Engineer: The target is 5-carboxymethyl-2-hydroxymuconate Delta-isomerase from Rhodococcus.

Target sequence: MPHVAIEYTGNLADSLDVNSLVDTLHSAAQKLGVFPHWGIRTYASAIDRYRIADDIAGGDTGYVHVRVKIAGGKDAPTVQRIVDELHSALGRELEEVSSHRPVGFQLEVFEFDPTTTRSGGSIPGSPTAANNAQQSAPSNERR

Starting minibinder: DEVIKEYNFMVNGIAITLNLKKDGSLIPLEQDYYEPKYPISKEDIKKMQELIKELQKKAKGMSEEEIKKAVEELEKELKELLGDDAN

Predicted complex (target, then binder):
Amino acid sequence: MPHVAIEYTGNLADSLDVNSLVDTLHSAAQKLGVFPHWGIRTYASAIDRYRIADDIAGGDTGYVHVRVKIAGGKDAPTVQRIVDELHSALGRELEEVSSHRPVGFQLEVFEFDPTTTRSGGSIPGSPTAANNAQQSAPSNERR
Amino acid sequence: DEVIKEYNFMVNGIAITLNLKKDGSLIPLEQDYYEPKYPISKEDIKKMQELIKELQKKAKGMSEEEIKKAVEELEKELKELLGDDAN
Repeated sequence: MPHVAIEYTGNLADSLDVNSLVDTLHSAAQKLGVFPHWGIRTYASAIDRYRIADDIAGGDTGYVHVRVKIAGGKDAPTVQRIVDELHSALGRELEEVSSHRPVGFQLEVFEFDPTTTRSGGSIPGSPTAANNAQQSAPSNERR
Repeated sequence: DEVIKEYNFMVNGIAITLNLKKDGSLIPLEQDYYEPKYPISKEDIKKMQELIKELQKKAKGMSEEEIKKAVEELEKELKELLGDDAN
């Protein structure tokens, strides 16, 4: 069940459309076709205190760090496709930001240890939502 | 490619999903780990992954009916490996 955890330096708030970034990475993860749709979790946090490269603390240089946590057992070509597609989508989202300020980014994919990880909750379509039969689409509500 | 069939089951708290694509390929989705009834070892996970990969390879060239039967056999094999979580 992938987590797509985004951290961005707070100086990007006026030039980065964070909601667009979240939607872009979420959609790219869906398009890969290797994740359950109810299991993709994409979220972002602003980082208030930072120093990037040789800039001053809280300076103009920004950074976006994306950590993608996946389950193990995918073959190497599949993992590489996850890396390449999400990194490419991230880079495209940051093209406009880069025209306004120096910005770096990094995306990494790592596998969680299934023997020490537990999922739960009531997300529709998940195995712990009422009887694992939840296929009700929100077809009359746009999302 | 378009998904034409989805196979879902849970064995010992592990949720397994396989998508049959229109081109005949069978794609295992990322497994998820819920509350197991029996301890799960890293060796069990490795053996499970091997069984899923073998099915994915065998499914090339199978009919949809043959794939359905092979998925049912996979579920049975995983219950033997991981334990049946029937109450």

Analyst: All structures and binding outcomes discussed here are computed predictions, not measurements.

Engineer: The first mutant puts phenylalanine in place of the binder's Leu29 and tyrosine in place of its Ile45. What happens?

Analyst: Leu29, in a loop, touches target Val34 and Pro36, while Ile45, in the first helix, touches target Pro114. The pair is predicted to diminish binding, so the starting design remains our template, the best design so far. The mutant cannot be placed reliably on the target. Either ring may be too bulky, but their effects cannot be separated.

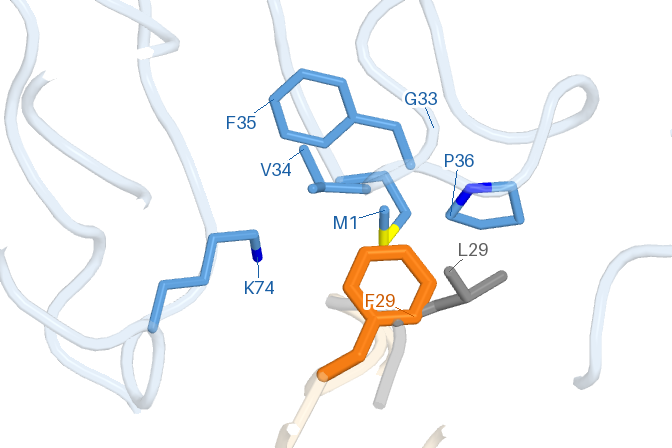
Phenylalanine (orange) in place of binder Leu29 (gray), with target residues in blue, including Val34, Phe35 and Pro36. Only one of the repeated predictions is pictured each time, with dashes for its possible hydrogen bonds; some don't hold up in repeat predictions, and the text doesn't count them.

Engineer: What about aspartate in place of Glu30 in the binder's loop?

Analyst: Glu30 forms a salt bridge with target Lys74, hydrogen-bonds to the backbones of Met1, Val34 and Ala71, and rests against Phe35 and Ile70. This mutant is predicted to bind more tightly and becomes the template. Asp30 keeps these contacts except the hydrogen bond to Met1, and binder Asp32 gains a salt bridge with target Arg41. The shorter acid may let the loop settle better while preserving its charge pairing.

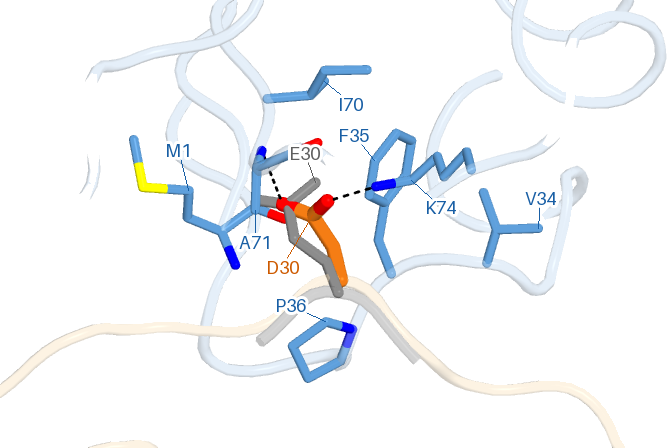
Aspartate in place of binder Glu30, with target Met1, Val34, Ala71 and Lys74.

Engineer: And leucine in place of that Asp30?

Analyst: Asp30 pairs with target Lys74 and hydrogen-bonds to the Ala71 backbone. Leucine is predicted to diminish binding sharply, and no dependable bound arrangement emerges. It is similar in shape to aspartate but nonpolar, so the lost charge and hydrogen bonding are the likely cause. Asp30 stays.

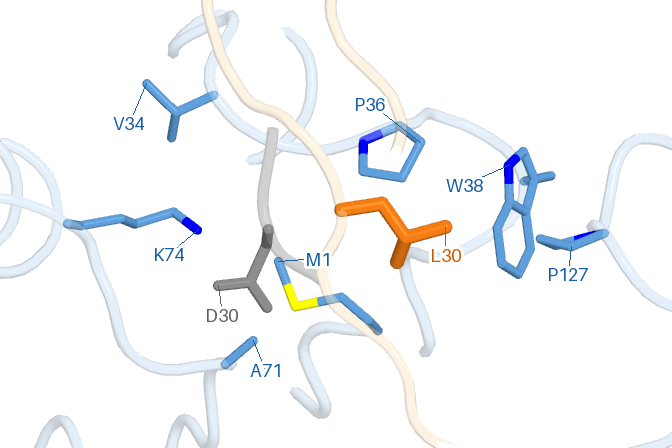
Leucine in place of binder Asp30, with target Met1, Ala71 and Lys74.

Engineer: How does isoleucine in place of the binder's Tyr33 fare?

Analyst: This loop tyrosine lies against target Phe112 and Pro114 and shares a backbone hydrogen bond with Ser119. The mutant is predicted to bind much more weakly and is set aside. Its position on the target is uncertain. Isoleucine, which branches close to the backbone, may be unable to supply the broad, flat surface of the ring.

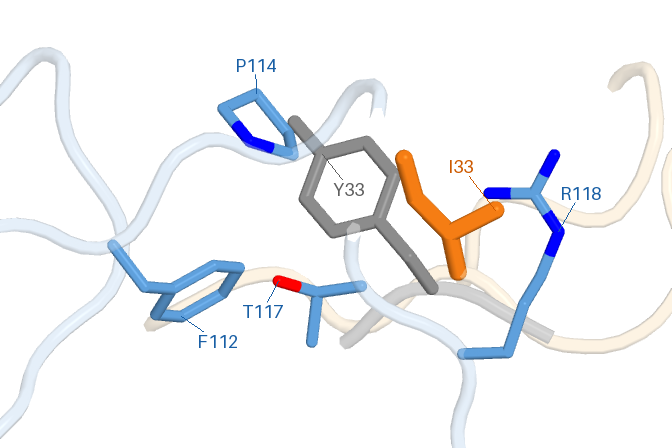
Isoleucine in place of binder Tyr33, with target Phe112 and Pro114.

Engineer: Next door, what does aspartate in place of Tyr34 do?

Analyst: Tyr34 contacts target Ser119, Gly120, Pro127 and Thr128. Far weaker binding is predicted, so the template keeps tyrosine. There is no trustworthy complex to inspect, but a small, charged group that favors water is probably a poor cover for this glycine and proline surface.

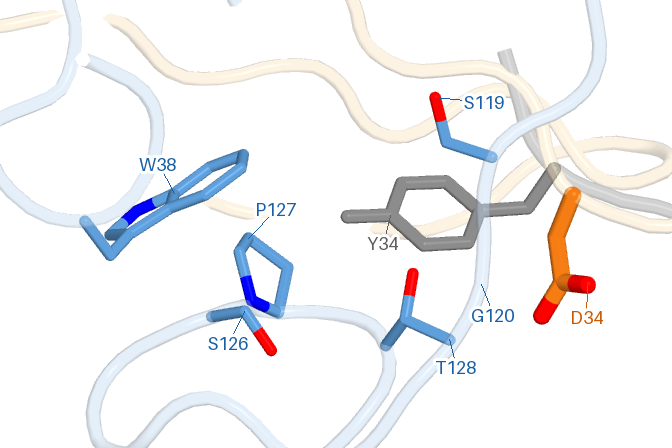
Aspartate in place of binder Tyr34, with target Ser119, Gly120, Pro127 and Thr128.

Engineer: In the binder's first helix, what about histidine in place of Gln49?

Analyst: Gln49 touches target Gly73. The mutation is predicted to boost binding and joins the template. His49 reaches both Gly72 and Gly73, and binder Ala15 picks up a contact with target Trp38. Glycines leave the backbone exposed, which may give the flat histidine ring a good place to rest.

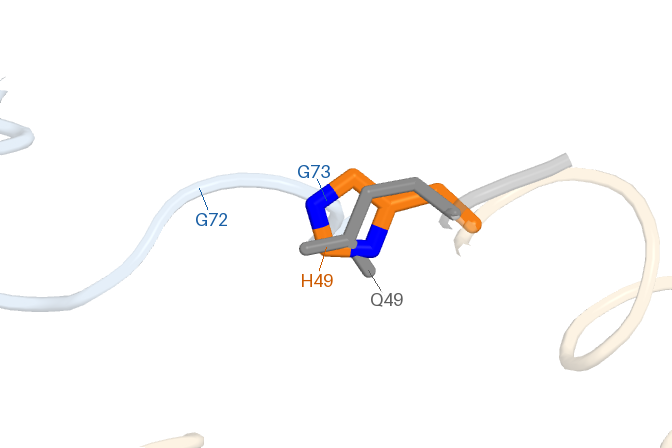
Histidine in place of binder Gln49, with target Gly72 and Gly73.

Engineer: Suppose the binder has phenylalanine in place of Tyr34.

Analyst: In this template, Tyr34 touches target Trp38 as well as Ser119, Gly120, Pro127 and Thr128. Predicted binding is essentially unchanged, and the template stays as it is. Phenylalanine meets the same residues, suggesting that the ring does the work and the hydroxyl adds little.

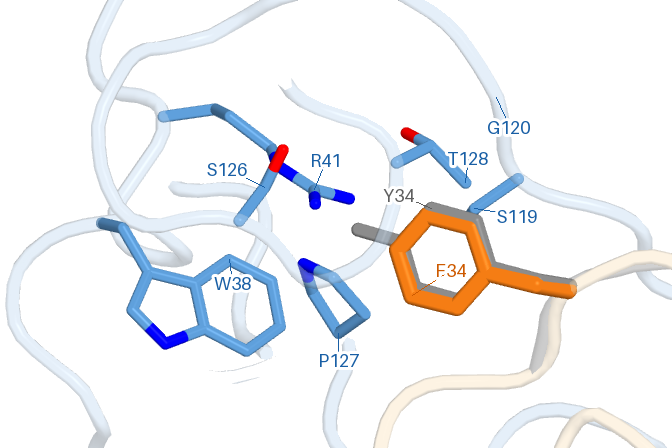
Phenylalanine in place of binder Tyr34, with target Trp38, Gly120 and Pro127.

Engineer: What comes of alanine in place of the binder's Asp30?

Analyst: Asp30 sits among target Met1, Phe35, Ile70 and Ala71, with its charge paired to Lys74. The mutant is predicted to bind far more weakly and is dropped. No clear binding mode appears. Alanine is unlikely to crowd anything, so together with the leucine result this points to the missing carboxylate.

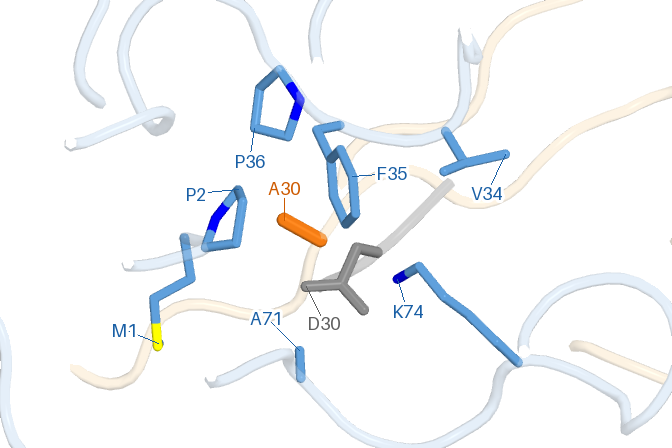
Alanine in place of binder Asp30, with target Met1, Phe35, Ala71 and Lys74.

Engineer: How about methionine in place of Asn8 together with glutamate in place of Asp32?

Analyst: Asn8, on the binder's first strand, has no consistent target contact. Asp32, in the loop, touches target Met1 and Trp38, forms a salt bridge with Arg41 and hydrogen-bonds to Ser119. Together the mutations are predicted to boost binding, and both enter the template.

Met8 now rests on target Trp38. Glu32 keeps the aspartate's partners, lies against Ser119 and adds a hydrogen bond to the Met1 backbone. Meanwhile, binder Ala15 loses Trp38, and binder Asp30 loses a backbone hydrogen bond it had with Met1 in the previous template. Nonpolar cover for the tryptophan and the longer acid's reach could each help, but neither can be credited alone.

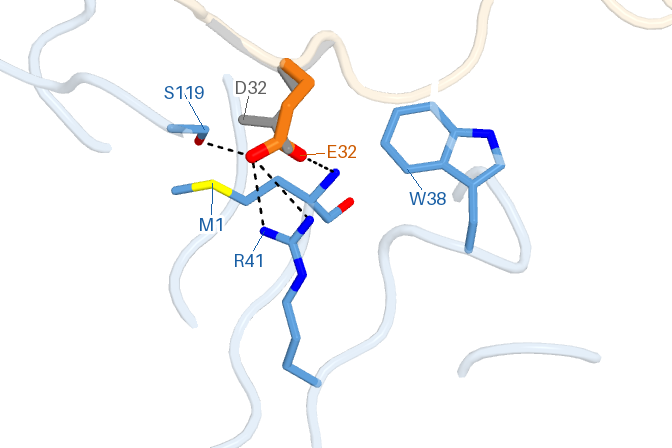
Glutamate in place of binder Asp32, with target Met1, Trp38, Arg41 and Ser119.

Engineer: And serine in place of that Glu32?

Analyst: Glu32 links target Arg41, Ser119 and the Met1 backbone while touching Trp38. With serine, the binder is predicted to bind more weakly, so glutamate stays. The binder shifts on the target, and Ser32 only rests against Met1 and Trp38. It is uncharged and probably too short to maintain the polar network.

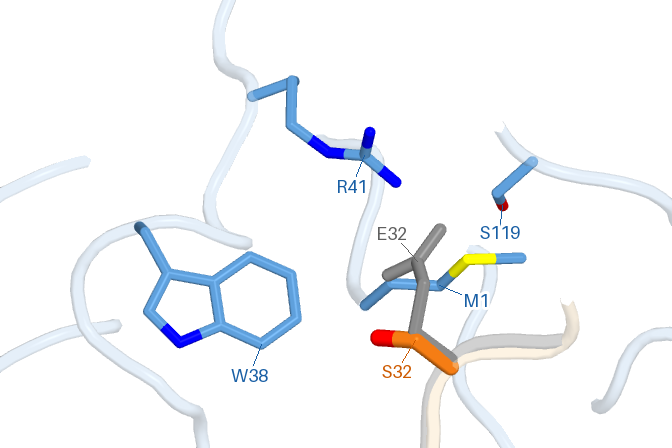
Serine in place of binder Glu32, with target Met1, Trp38, Arg41 and Ser119.

Engineer: What if the binder takes phenylalanine in place of Met8 and glutamine in place of Tyr34?

Analyst: Met8 contacts target Trp38, and Tyr34 spans Ser119, Gly120, Pro127 and Thr128. This combination is predicted to diminish binding and is not kept. Phe8 touches target Pro127 instead of Trp38. Gln34 hydrogen-bonds to the Pro127 backbone and still meets Thr128, but leaves Ser119 and Gly120. Binder Asp30 also loses target Ile70. The new hydrogen bond may not repay the lost packing, though either mutation could be responsible.

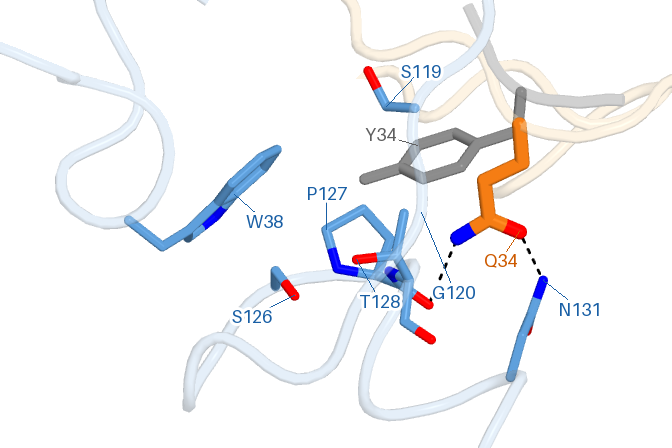
Glutamine in place of binder Tyr34, with target Ser119, Gly120, Pro127 and Thr128.

Engineer: Consider phenylalanine in place of Tyr34 plus isoleucine in place of Glu35, both in the binder's loop.

Analyst: Tyr34 covers the same target patch around Gly120 and Pro127, while Glu35 only grazes Arg118 and Ser119. The mutant is predicted to bind about as tightly as the template, which is retained. Phe34 keeps the tyrosine's contacts and adds target Trp38, and Ile35 just brushes Arg118. That fits a ring being sufficient at position 34 and position 35 contributing little.

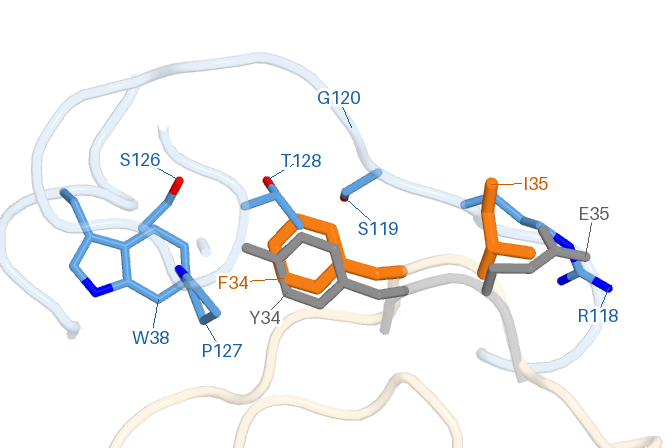
Phenylalanine and isoleucine in place of binder Tyr34 and Glu35, with target Trp38, Arg118, Ser119 and Pro127.

Engineer: What does lysine in place of the binder's Asp30 do?

Analyst: Asp30 holds the salt bridge to target Lys74 and hydrogen bonds to the Val34 and Ala71 backbones. Lysine is predicted to diminish binding greatly, so aspartate remains. The mutant finds no convincing placement. A long, positive side chain would forfeit the salt bridge and probably repel Lys74.

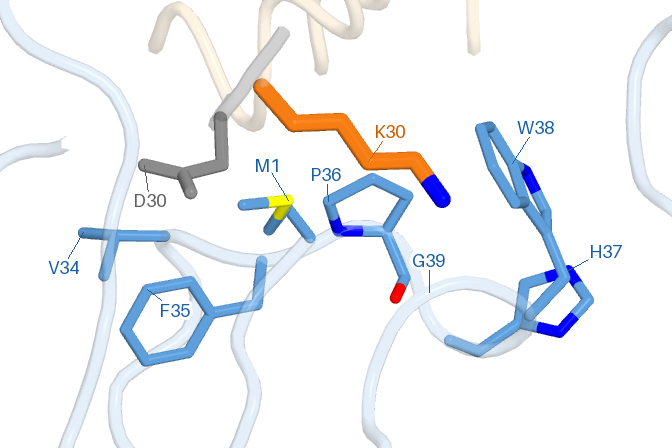
Lysine in place of binder Asp30, overlaid on the template's pose, with target Met1, Val34, Phe35 and Pro36.

Engineer: How about threonine in place of Ile27 with glutamine in place of Glu32?

Analyst: Ile27, on the binder's third strand, only skims target Gly33 and Val34. Glu32 engages target Met1, Trp38, Arg41 and Ser119. The mutant is predicted to bind much more weakly, and neither mutation is kept.

Thr27 remains peripheral. Gln32 still touches Met1 and Trp38 and hydrogen-bonds to Ser119, but loses the Arg41 salt bridge and the hydrogen bond to Met1. The missing charge is a plausible cause. However, serine also removes it at a smaller cost, so threonine may contribute in a way the contacts do not show.

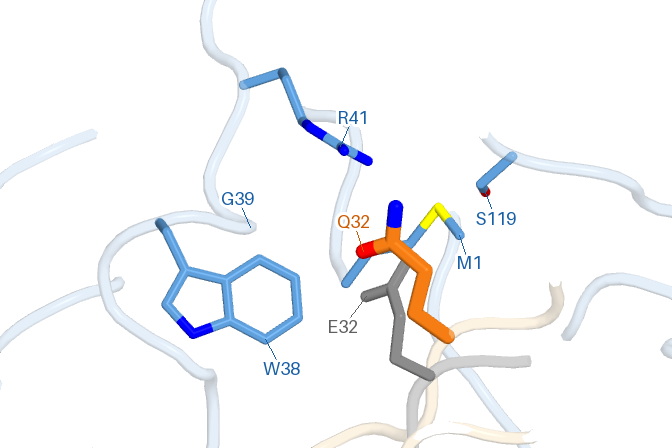
Glutamine in place of binder Glu32, with target Met1, Trp38, Arg41 and Ser119.

Engineer: And valine in place of the binder's Tyr34?

Analyst: The tyrosine stretches across target Ser119, Gly120, Pro127 and Thr128. Weaker binding is predicted, leaving the template unchanged. Val34 reaches only Thr128 and Asn131. Binder Glu32 gains target Pro127 but no longer rests against Met1, binder Met10 loses Pro127, and binder Asp30 loses Ile70. Being nonpolar seems insufficient here without the breadth of a ring.

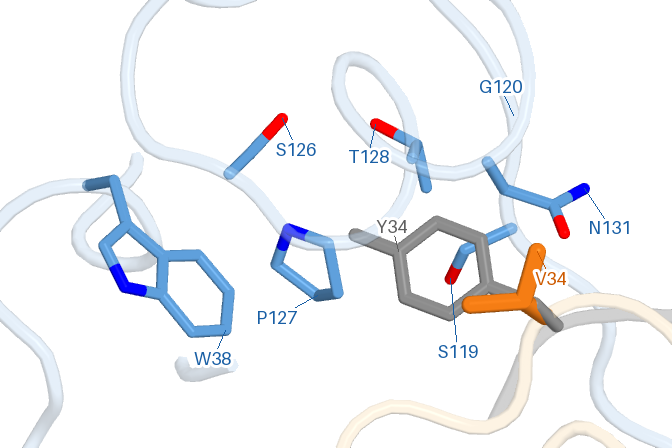
Valine in place of binder Tyr34, with target Pro127, Thr128 and Asn131.

Engineer: What happens with serine in place of the binder's Pro36?

Analyst: This loop proline leans on target Arg118. The mutation is predicted to diminish binding severely, so proline stays. How the mutant would sit on the target is unclear. Proline restricts the backbone, so serine may loosen the binding loop as well as give up that contact.

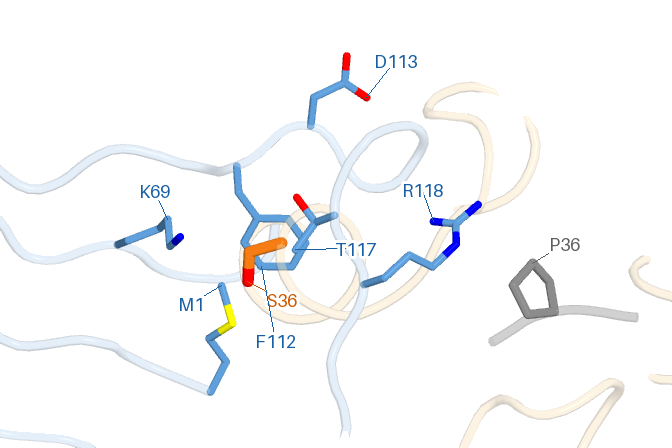
Serine in place of binder Pro36, overlaid on the template's pose, with target Asp113, Thr117 and Arg118.

Engineer: Which design is best overall?

Analyst: It has methionine in place of Asn8, aspartate in place of Glu30, glutamate in place of Asp32 and histidine in place of Gln49. It is predicted to bind far more tightly than the starting design, with a confidently modelled interface.

Final sequence: DEVIKEYMFMVNGIAITLNLKKDGSLIPLDQEYYEPKYPISKEDIKKMHELIKELQKKAKGMSEEEIKKAVEELEKELKELLGDDAN

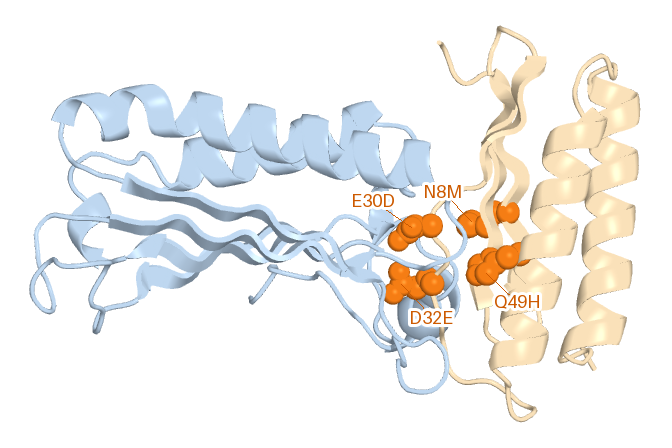
The final complex, with the target in pale blue, the binder in pale orange and side chains that differ from the start as orange spheres.

Engineer: So what does this target want from a binder?

Analyst: The predictions favor a loop carrying two acids and two aromatic rings. Binder position 30 does best with aspartate facing target Lys74, with glutamate second. Position 32 favors an acid that reaches target Arg41, and the best design combines glutamate there with Met8 against target Trp38. Binder Tyr33 suits target Phe112 and Pro114, while position 34 takes tyrosine or phenylalanine over target Gly120 and Pro127. Proline is favored at binder position 36, and histidine at 49 beside target Gly72 and Gly73.

The predictions argue against leucine, alanine or lysine at position 30, removing the charge at 32, trading either ring for a smaller nonaromatic side chain, and serine at 36. Enlarging positions 29 and 45 together to aromatic residues is also disfavored.